Biochemist: What surface does this minibinder cover on the Alg14-like oligosaccharide biosynthesis protein from Alteromonadales?

Target: MHEKVILVIYGRGGHKEQMRRLLNELRKSSPNLKFVSIADVDDKFGSQCHLKCPEPRDKFNLWSAPFKLIYSGAVSLIQSVRLVAKYRITGIVSTGPGMAVFPSILFRLLGKQVVYIESWSRFYSASLTGRFMYCISNIFYVQNKTMKSIFPNAKYTGRL

Starting binder: DPNMSVPERLRELLRRFGRMIADGGLDNLIRQHLYGDPDNPSPADRERARRNGAQQPPDPAEKRLLAHQILVQLGIISPDDPIQ

Structure prediction before any mutation:
């Protein structure tokens, strides 16, 4: 029997709390769910393999922000390649932030599933990560119906 | 599409990115980078989320459905499996 695994990618603050709530719901529906993780925090929520990635941006230094985002993306991409080589990963689910973008491109090129959930605090503006993930994802969730004016093909099912 | 080759998947992604740019997506990205915090919502949106949560708490049935849909999408469970 080949054990299926998912990759979860999340960050600090609200990204972490939303992923925590999502994982709690996923485990209720699938108690034997196995997952691996990439995040910029130490919280691993029972992940089989947790890889720490640098924070993707410095909001107080606009000069260095593009380099930090690209570096974080490059690290997370390498980490996702390593995880794909070690685990039977069927897809990725992420609540952001930007370190999710490059691994998600990889997964789409490999024919694997990509699920993204835009923040519950977005009502009338999109996150930068959300704009990229809308193009990449197989299914793109929003947590407020108002966001469908920005993302017409997004799915609203509920809030976490 | 499971029958698409890697070059075909790459072409499709590039087409989607090109459409995003043509729809003014690049200008929006530049403005968000220069003038906003693209990964953190504004204080007004954070307060709106707080108020909305107080008036309309998350529905447990909707959360269970969301989890079910994601597990089906990721191939972990069958669409025919019952919602837990």

Structural biologist: Its first and fourth helices cover two largely hydrophobic patches, while its middle follows more polar target loops. All structures and binding effects here are computational predictions, not experimental measurements. Each mutant is made from and compared with the baseline, the best design so far, and only an improvement is carried forward.

Biochemist: What happens with tryptophan in place of binder Arg9 and alanine in place of Arg64?

Structural biologist: The pair is predicted to be tolerated, leaving the baseline unchanged. Tryptophan trades a hydrogen bond to the target's Leu109 backbone for broader packing, including Ile105 and Ile136, perhaps an even exchange. Position 64 only grazes the target either way.

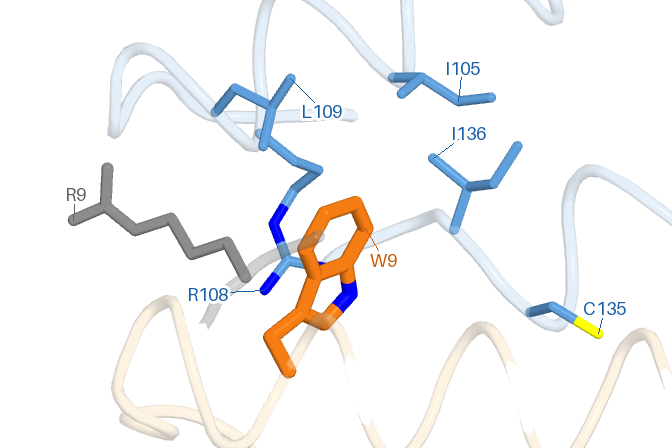
Tryptophan (orange) in place of Arg9 (gray, overlaid), with target Ile105, Leu109 and Ile136 in blue. In every panel, a dashed line is a polar contact in that particular model; the text follows the consensus of the predictions, so the two can differ.

Biochemist: And isoleucine in place of Leu13, with valine in place of Asn52?

Structural biologist: This mutant is predicted to be advantageous and becomes the baseline. Isoleucine touches target Leu109 and Ile136 more lightly, while valine, in the third helix, packs against target Phe123, which asparagine only brushes. Covering that ring may help, but neither replacement is isolated.

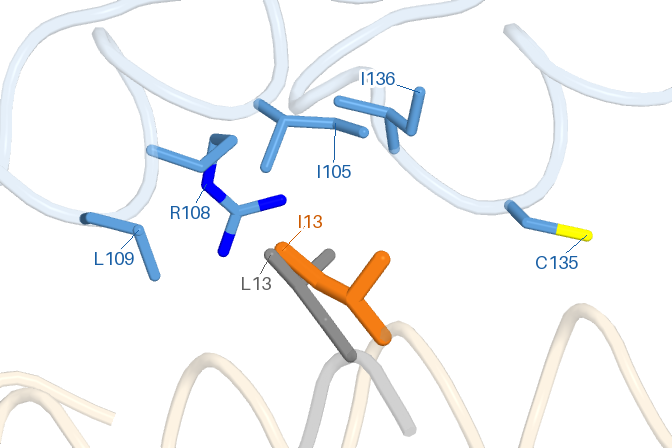
Isoleucine in place of Leu13, near target Ile105, Leu109 and Ile136.

Biochemist: Lysine in place of Pro41?

Structural biologist: It is predicted to be tolerated, without displacing the baseline. This loop position keeps its contact with target Ser121 and adds Arg122, so proline's rigidity seems dispensable.

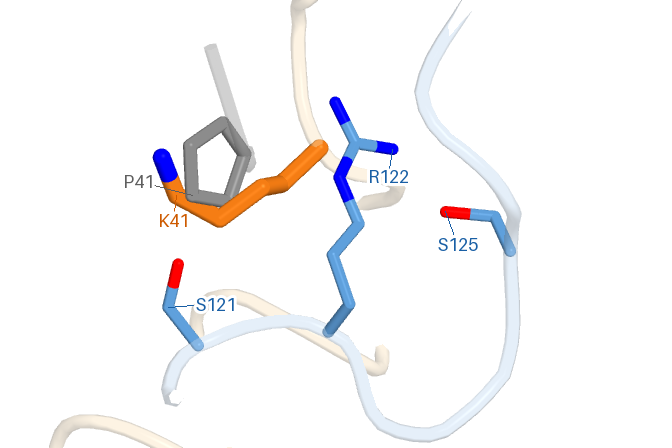
Lysine in place of Pro41, beside target Ser121 and Arg122.

Biochemist: What about methionine in place of Leu10 and leucine in place of Glu62?

Structural biologist: Together they are predicted to be tolerated, so the baseline stays. The positions still rest against target Leu109 and Gly158, respectively, with no new partners.

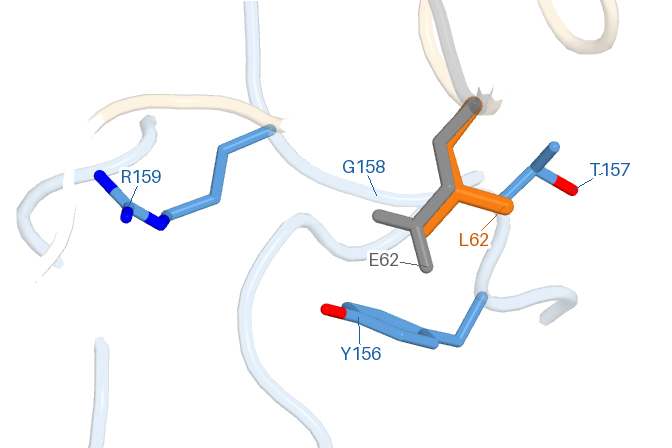
Leucine in place of Glu62, near target Thr157 and Gly158.

Biochemist: Tyrosine in place of Phe17, plus threonine in place of Leu66?

Structural biologist: That is predicted to be severely damaging. Both gain hydrogen bonds, but tyrosine loses target Ile105 and the smaller threonine loses target Leu160. The polar bonds apparently cannot repay the lost hydrophobic packing, though either replacement could be responsible.

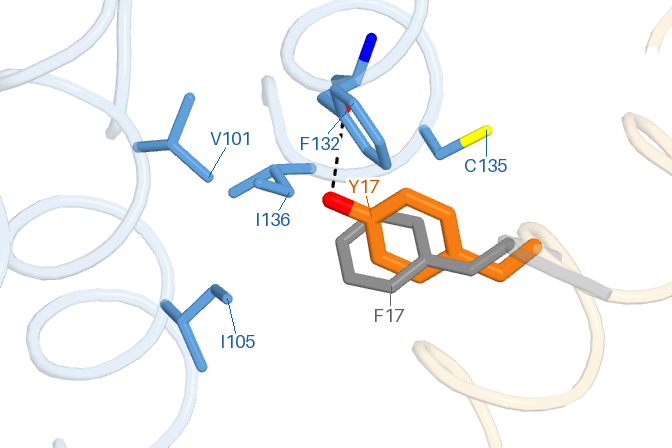
Tyrosine in place of Phe17, near target Ile105, Phe132 and Ile136.

Biochemist: How do methionine in place of Val6 and glutamine in place of Asp39 fare?

Structural biologist: They are predicted to be tolerated but are not kept. Methionine still meets target Leu109. Glutamine gives up a salt bridge to target Arg57 and hydrogen bonds to Leu128 and Thr129; the contacts don't explain why that costs so little.

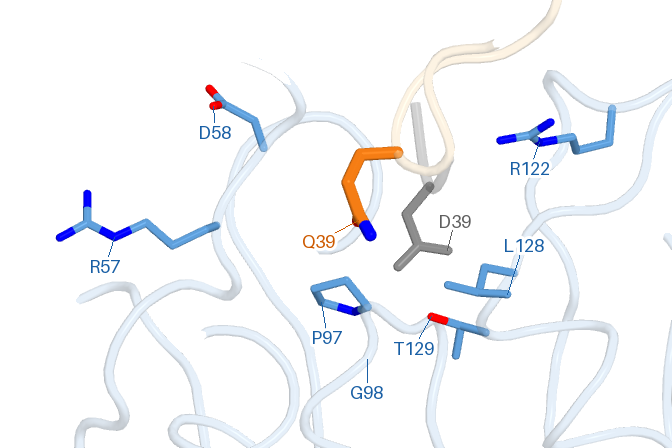
Glutamine in place of Asp39, with target Arg57, Leu128 and Thr129.

Biochemist: Glutamate in place of Asp45 and methionine in place of Ile76?

Structural biologist: The baseline holds, as this mutant is predicted to be tolerated. Glutamate hydrogen-bonds to the target loop from Phe123 to Ser125. Methionine keeps target Ile6 but leaves Leu33 for Lys4, Val5 and Thr90. Gains and losses may cancel.

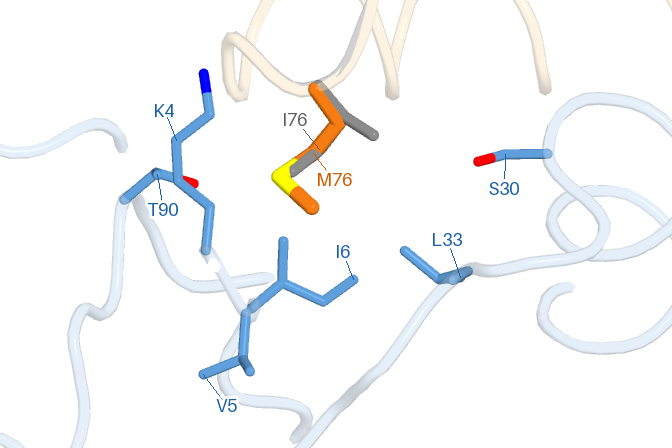
Methionine in place of Ile76, near target Lys4, Ile6 and Thr90.

Biochemist: What does arginine in place of Gln73 do?

Structural biologist: It is predicted to be tolerated, with no gain to keep. Both side chains hydrogen-bond to target Gln113 and lie against Val115 and Ile139, suggesting that either polar-tipped chain serves.

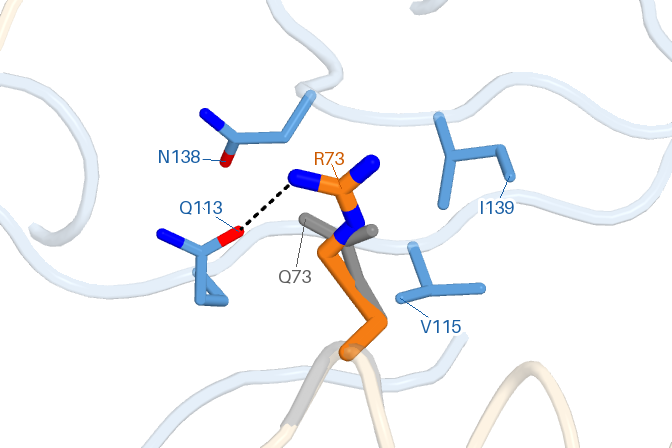
Arginine in place of Gln73, beside target Gln113, Val115 and Ile139.

Biochemist: Leucine in place of Gly24, with proline in place of Ser42?

Structural biologist: These are predicted to be advantageous, and both enter the baseline. Neither original residue has a steady target partner. Leucine now reaches target Arg131, while proline skims Arg122 and Ser125. Added packing, a firmer first helix or a stiffer loop could each contribute.

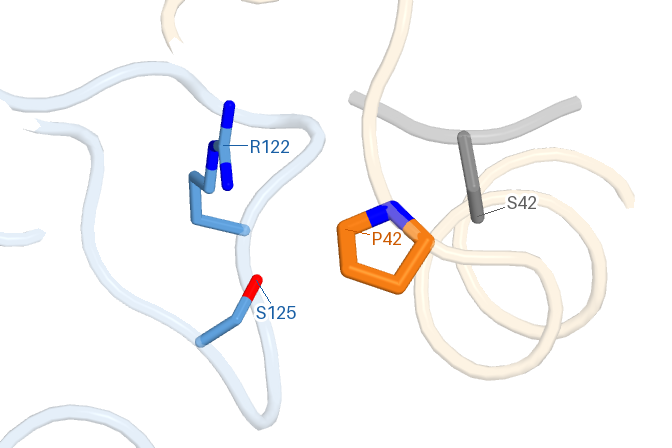
Proline in place of Ser42, near target Arg122 and Ser125.

Biochemist: And tyrosine in place of Ile70, with methionine in place of Gln84?

Structural biologist: This combination is predicted to be highly damaging. Isoleucine nestles among target Leu22, Leu26, Val115 and Tyr141; tyrosine retains only Tyr141, perhaps because its ring fits poorly. The binder's terminal residue also loses target Ser29, so the blame may be shared.

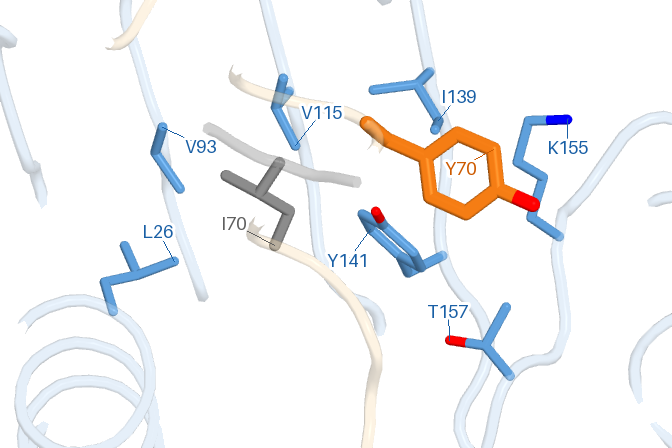
Tyrosine in place of Ile70, with target Leu26, Val115 and Tyr141.

Biochemist: Tyrosine in place of Met20 and phenylalanine in place of His33?

Structural biologist: They are predicted to be damaging. Tyrosine gains a hydrogen bond to target Arg131 but leaves Phe132, and position 33 shifts from target Ala65 to Pro66. Packing on target Ile105 and Leu128 disappears elsewhere, suggesting the added bulk unsettles its neighbours.

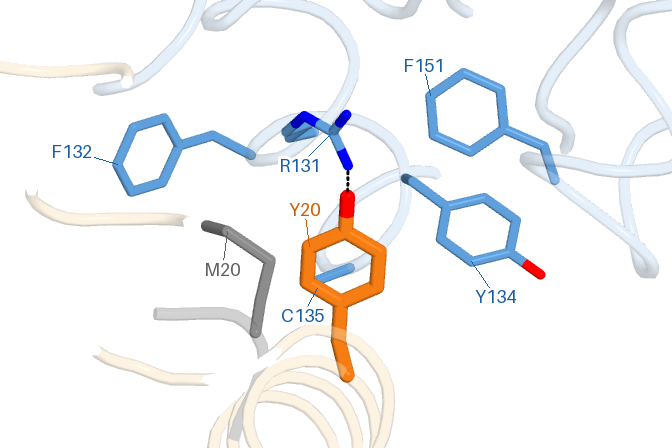
Tyrosine in place of Met20, near target Arg131, Phe132 and Tyr134.

Biochemist: How about glutamine in place of Gly36?

Structural biologist: The replacement is predicted to be tolerated and is not retained. Glycine only grazes target Arg122, whereas glutamine meets Leu128 and hydrogen-bonds to the Thr129 backbone. These extra contacts bring no evident benefit.

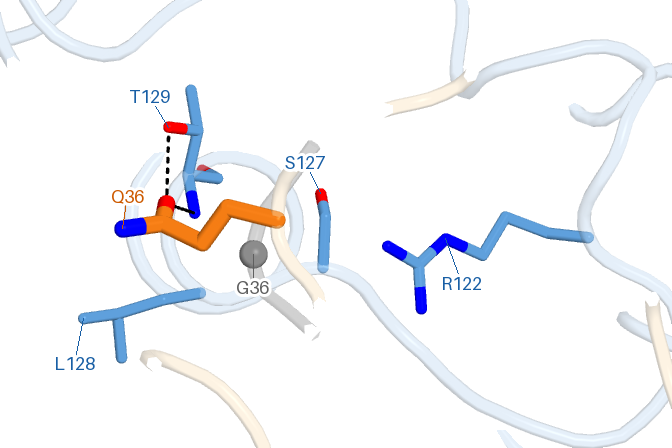
Glutamine in place of Gly36, beside target Leu128 and Thr129.

Biochemist: Serine in place of Phe17, together with methionine in place of Leu74?

Structural biologist: That mutant is predicted to be damaging. Serine largely abandons phenylalanine's patch of target Ile105, Phe132, Cys135 and Ile136. Methionine keeps all of leucine's partners and adds others, making the missing ring the likelier cause.

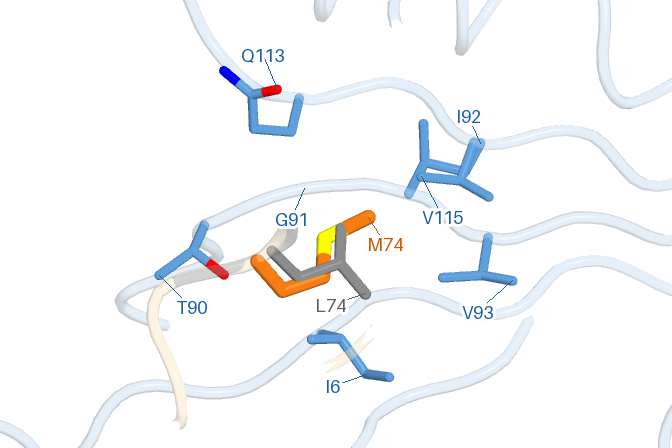
Methionine in place of Leu74, among target Ile6, Val93 and Val115.

Biochemist: Alanine in place of Gly36, combined with arginine in place of Gln73?

Structural biologist: The two are predicted to be tolerated, and the baseline stands. Alanine picks up target Arg57. Arginine preserves the packing but here lacks the hydrogen bond to target Gln113, which therefore looks optional.

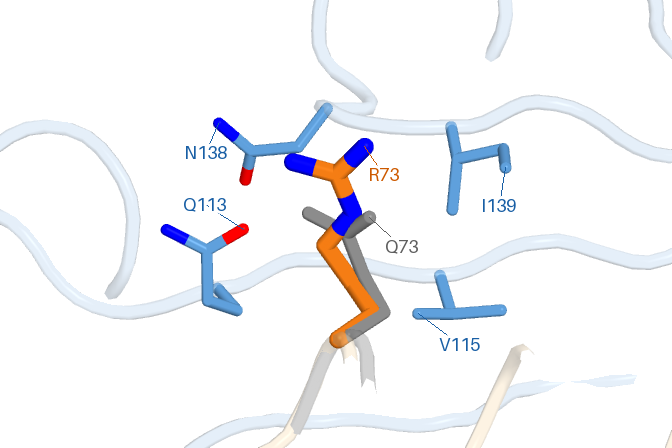
Arginine in place of Gln73, with target Gln113, Val115 and Ile139.

Biochemist: What of alanine in place of Asp37 and leucine in place of Asp45?

Structural biologist: This pairing is predicted to be damaging. In the current baseline, Asp37 has no steady target contact, but Asp45 hydrogen-bonds to the backbone of target Phe123, Tyr124 and Ser125. Leucine still touches Tyr124 but cannot form those bonds, which plausibly explains the cost.

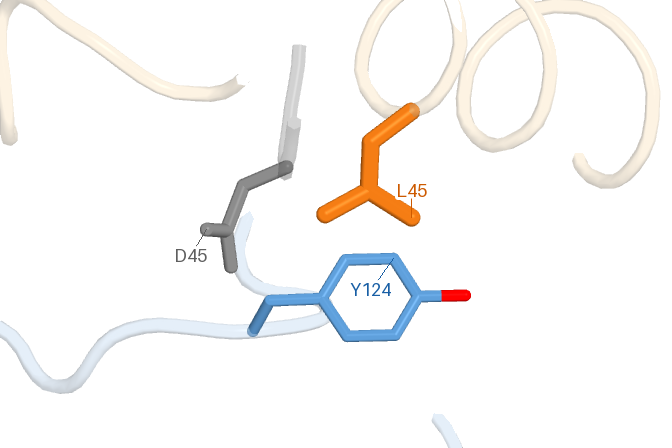
Leucine in place of Asp45 (overlaid), beside target Tyr124.

Biochemist: Aspartate in place of Pro38?

Structural biologist: It is predicted to be advantageous and joins the baseline. Proline lies against target Gly14, His15 and Ser119. Aspartate instead meets target Ser127 and hydrogen-bonds to Thr129 and the Leu128 backbone. A short carboxylate probably suits these hydrogen-bond donors at the start of a target helix.

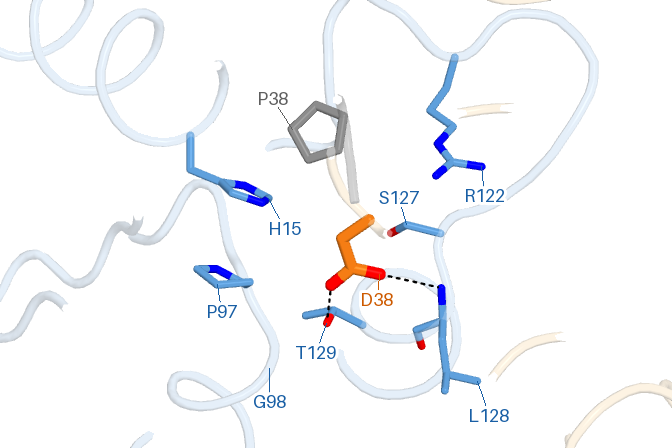
Aspartate in place of Pro38 (overlaid), near target Ser127, Leu128 and Thr129.

Biochemist: And asparagine in place of Leu74?

Structural biologist: Asparagine is predicted to be tolerated, though not adopted. It keeps target Ile6 and the backbone hydrogen bond to Thr90, but loses Gly91, Val93 and Val115. Binder Ile70 now reaches target Val93, possibly compensating.

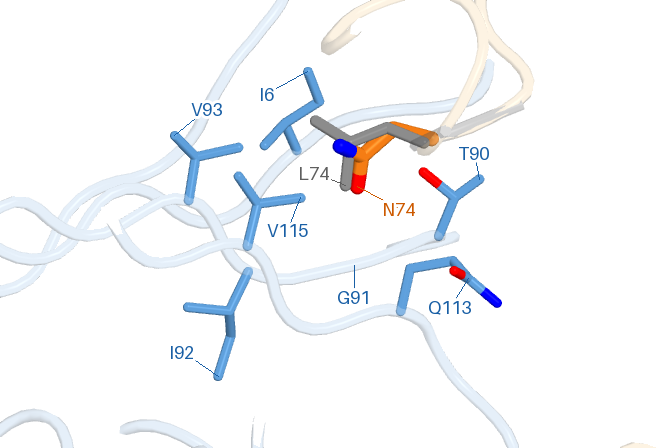
Asparagine in place of Leu74, near target Ile6, Thr90 and Val93.

Biochemist: Which design ranks highest overall?

Structural biologist: The one carrying Ile13, Leu24, Asp38, Pro42 and Val52. It is predicted to be far better than the start, with a confidently modelled interface.

Its sequence: DPNMSVPERLREILRRFGRMIADLGLDNLIRQHLYGDDDNPPPADRERARRVGAQQPPDPAEKRLLAHQILVQLGIISPDDPIQ

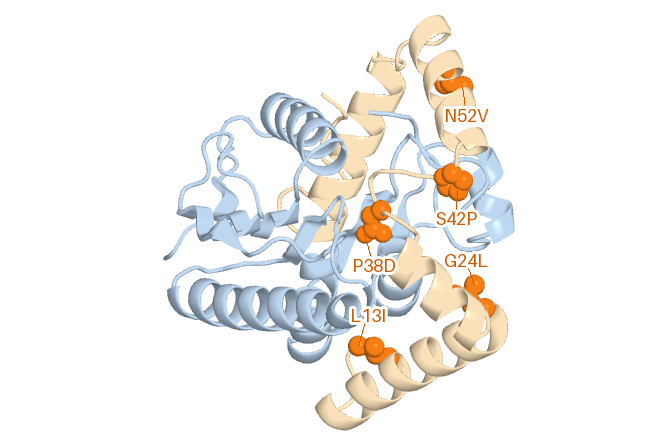
The whole complex, with the target pale blue, the binder pale orange and replaced side chains as orange spheres.

Biochemist: So what does this target want from a binder?

Structural biologist: The predictions favor well-fitting hydrophobic side chains on both patches: binder Phe17 and Met20 around target Phe132, and binder Leu66 and Ile70 around target Tyr141. Between them, they favor hydrogen-bond acceptors: aspartate at binder position 38, and aspartate or glutamate at 45. The binder pairs Ile13 with Val52 and Leu24 with Pro42 also help, though only Asp38 shows a benefit in isolation. Binder positions 36, 41, 73 and 74 look permissive. Judging from paired replacements, avoid tyrosine at 17, 20 or 70, small polar residues at 17 or 66, and leucine at 45.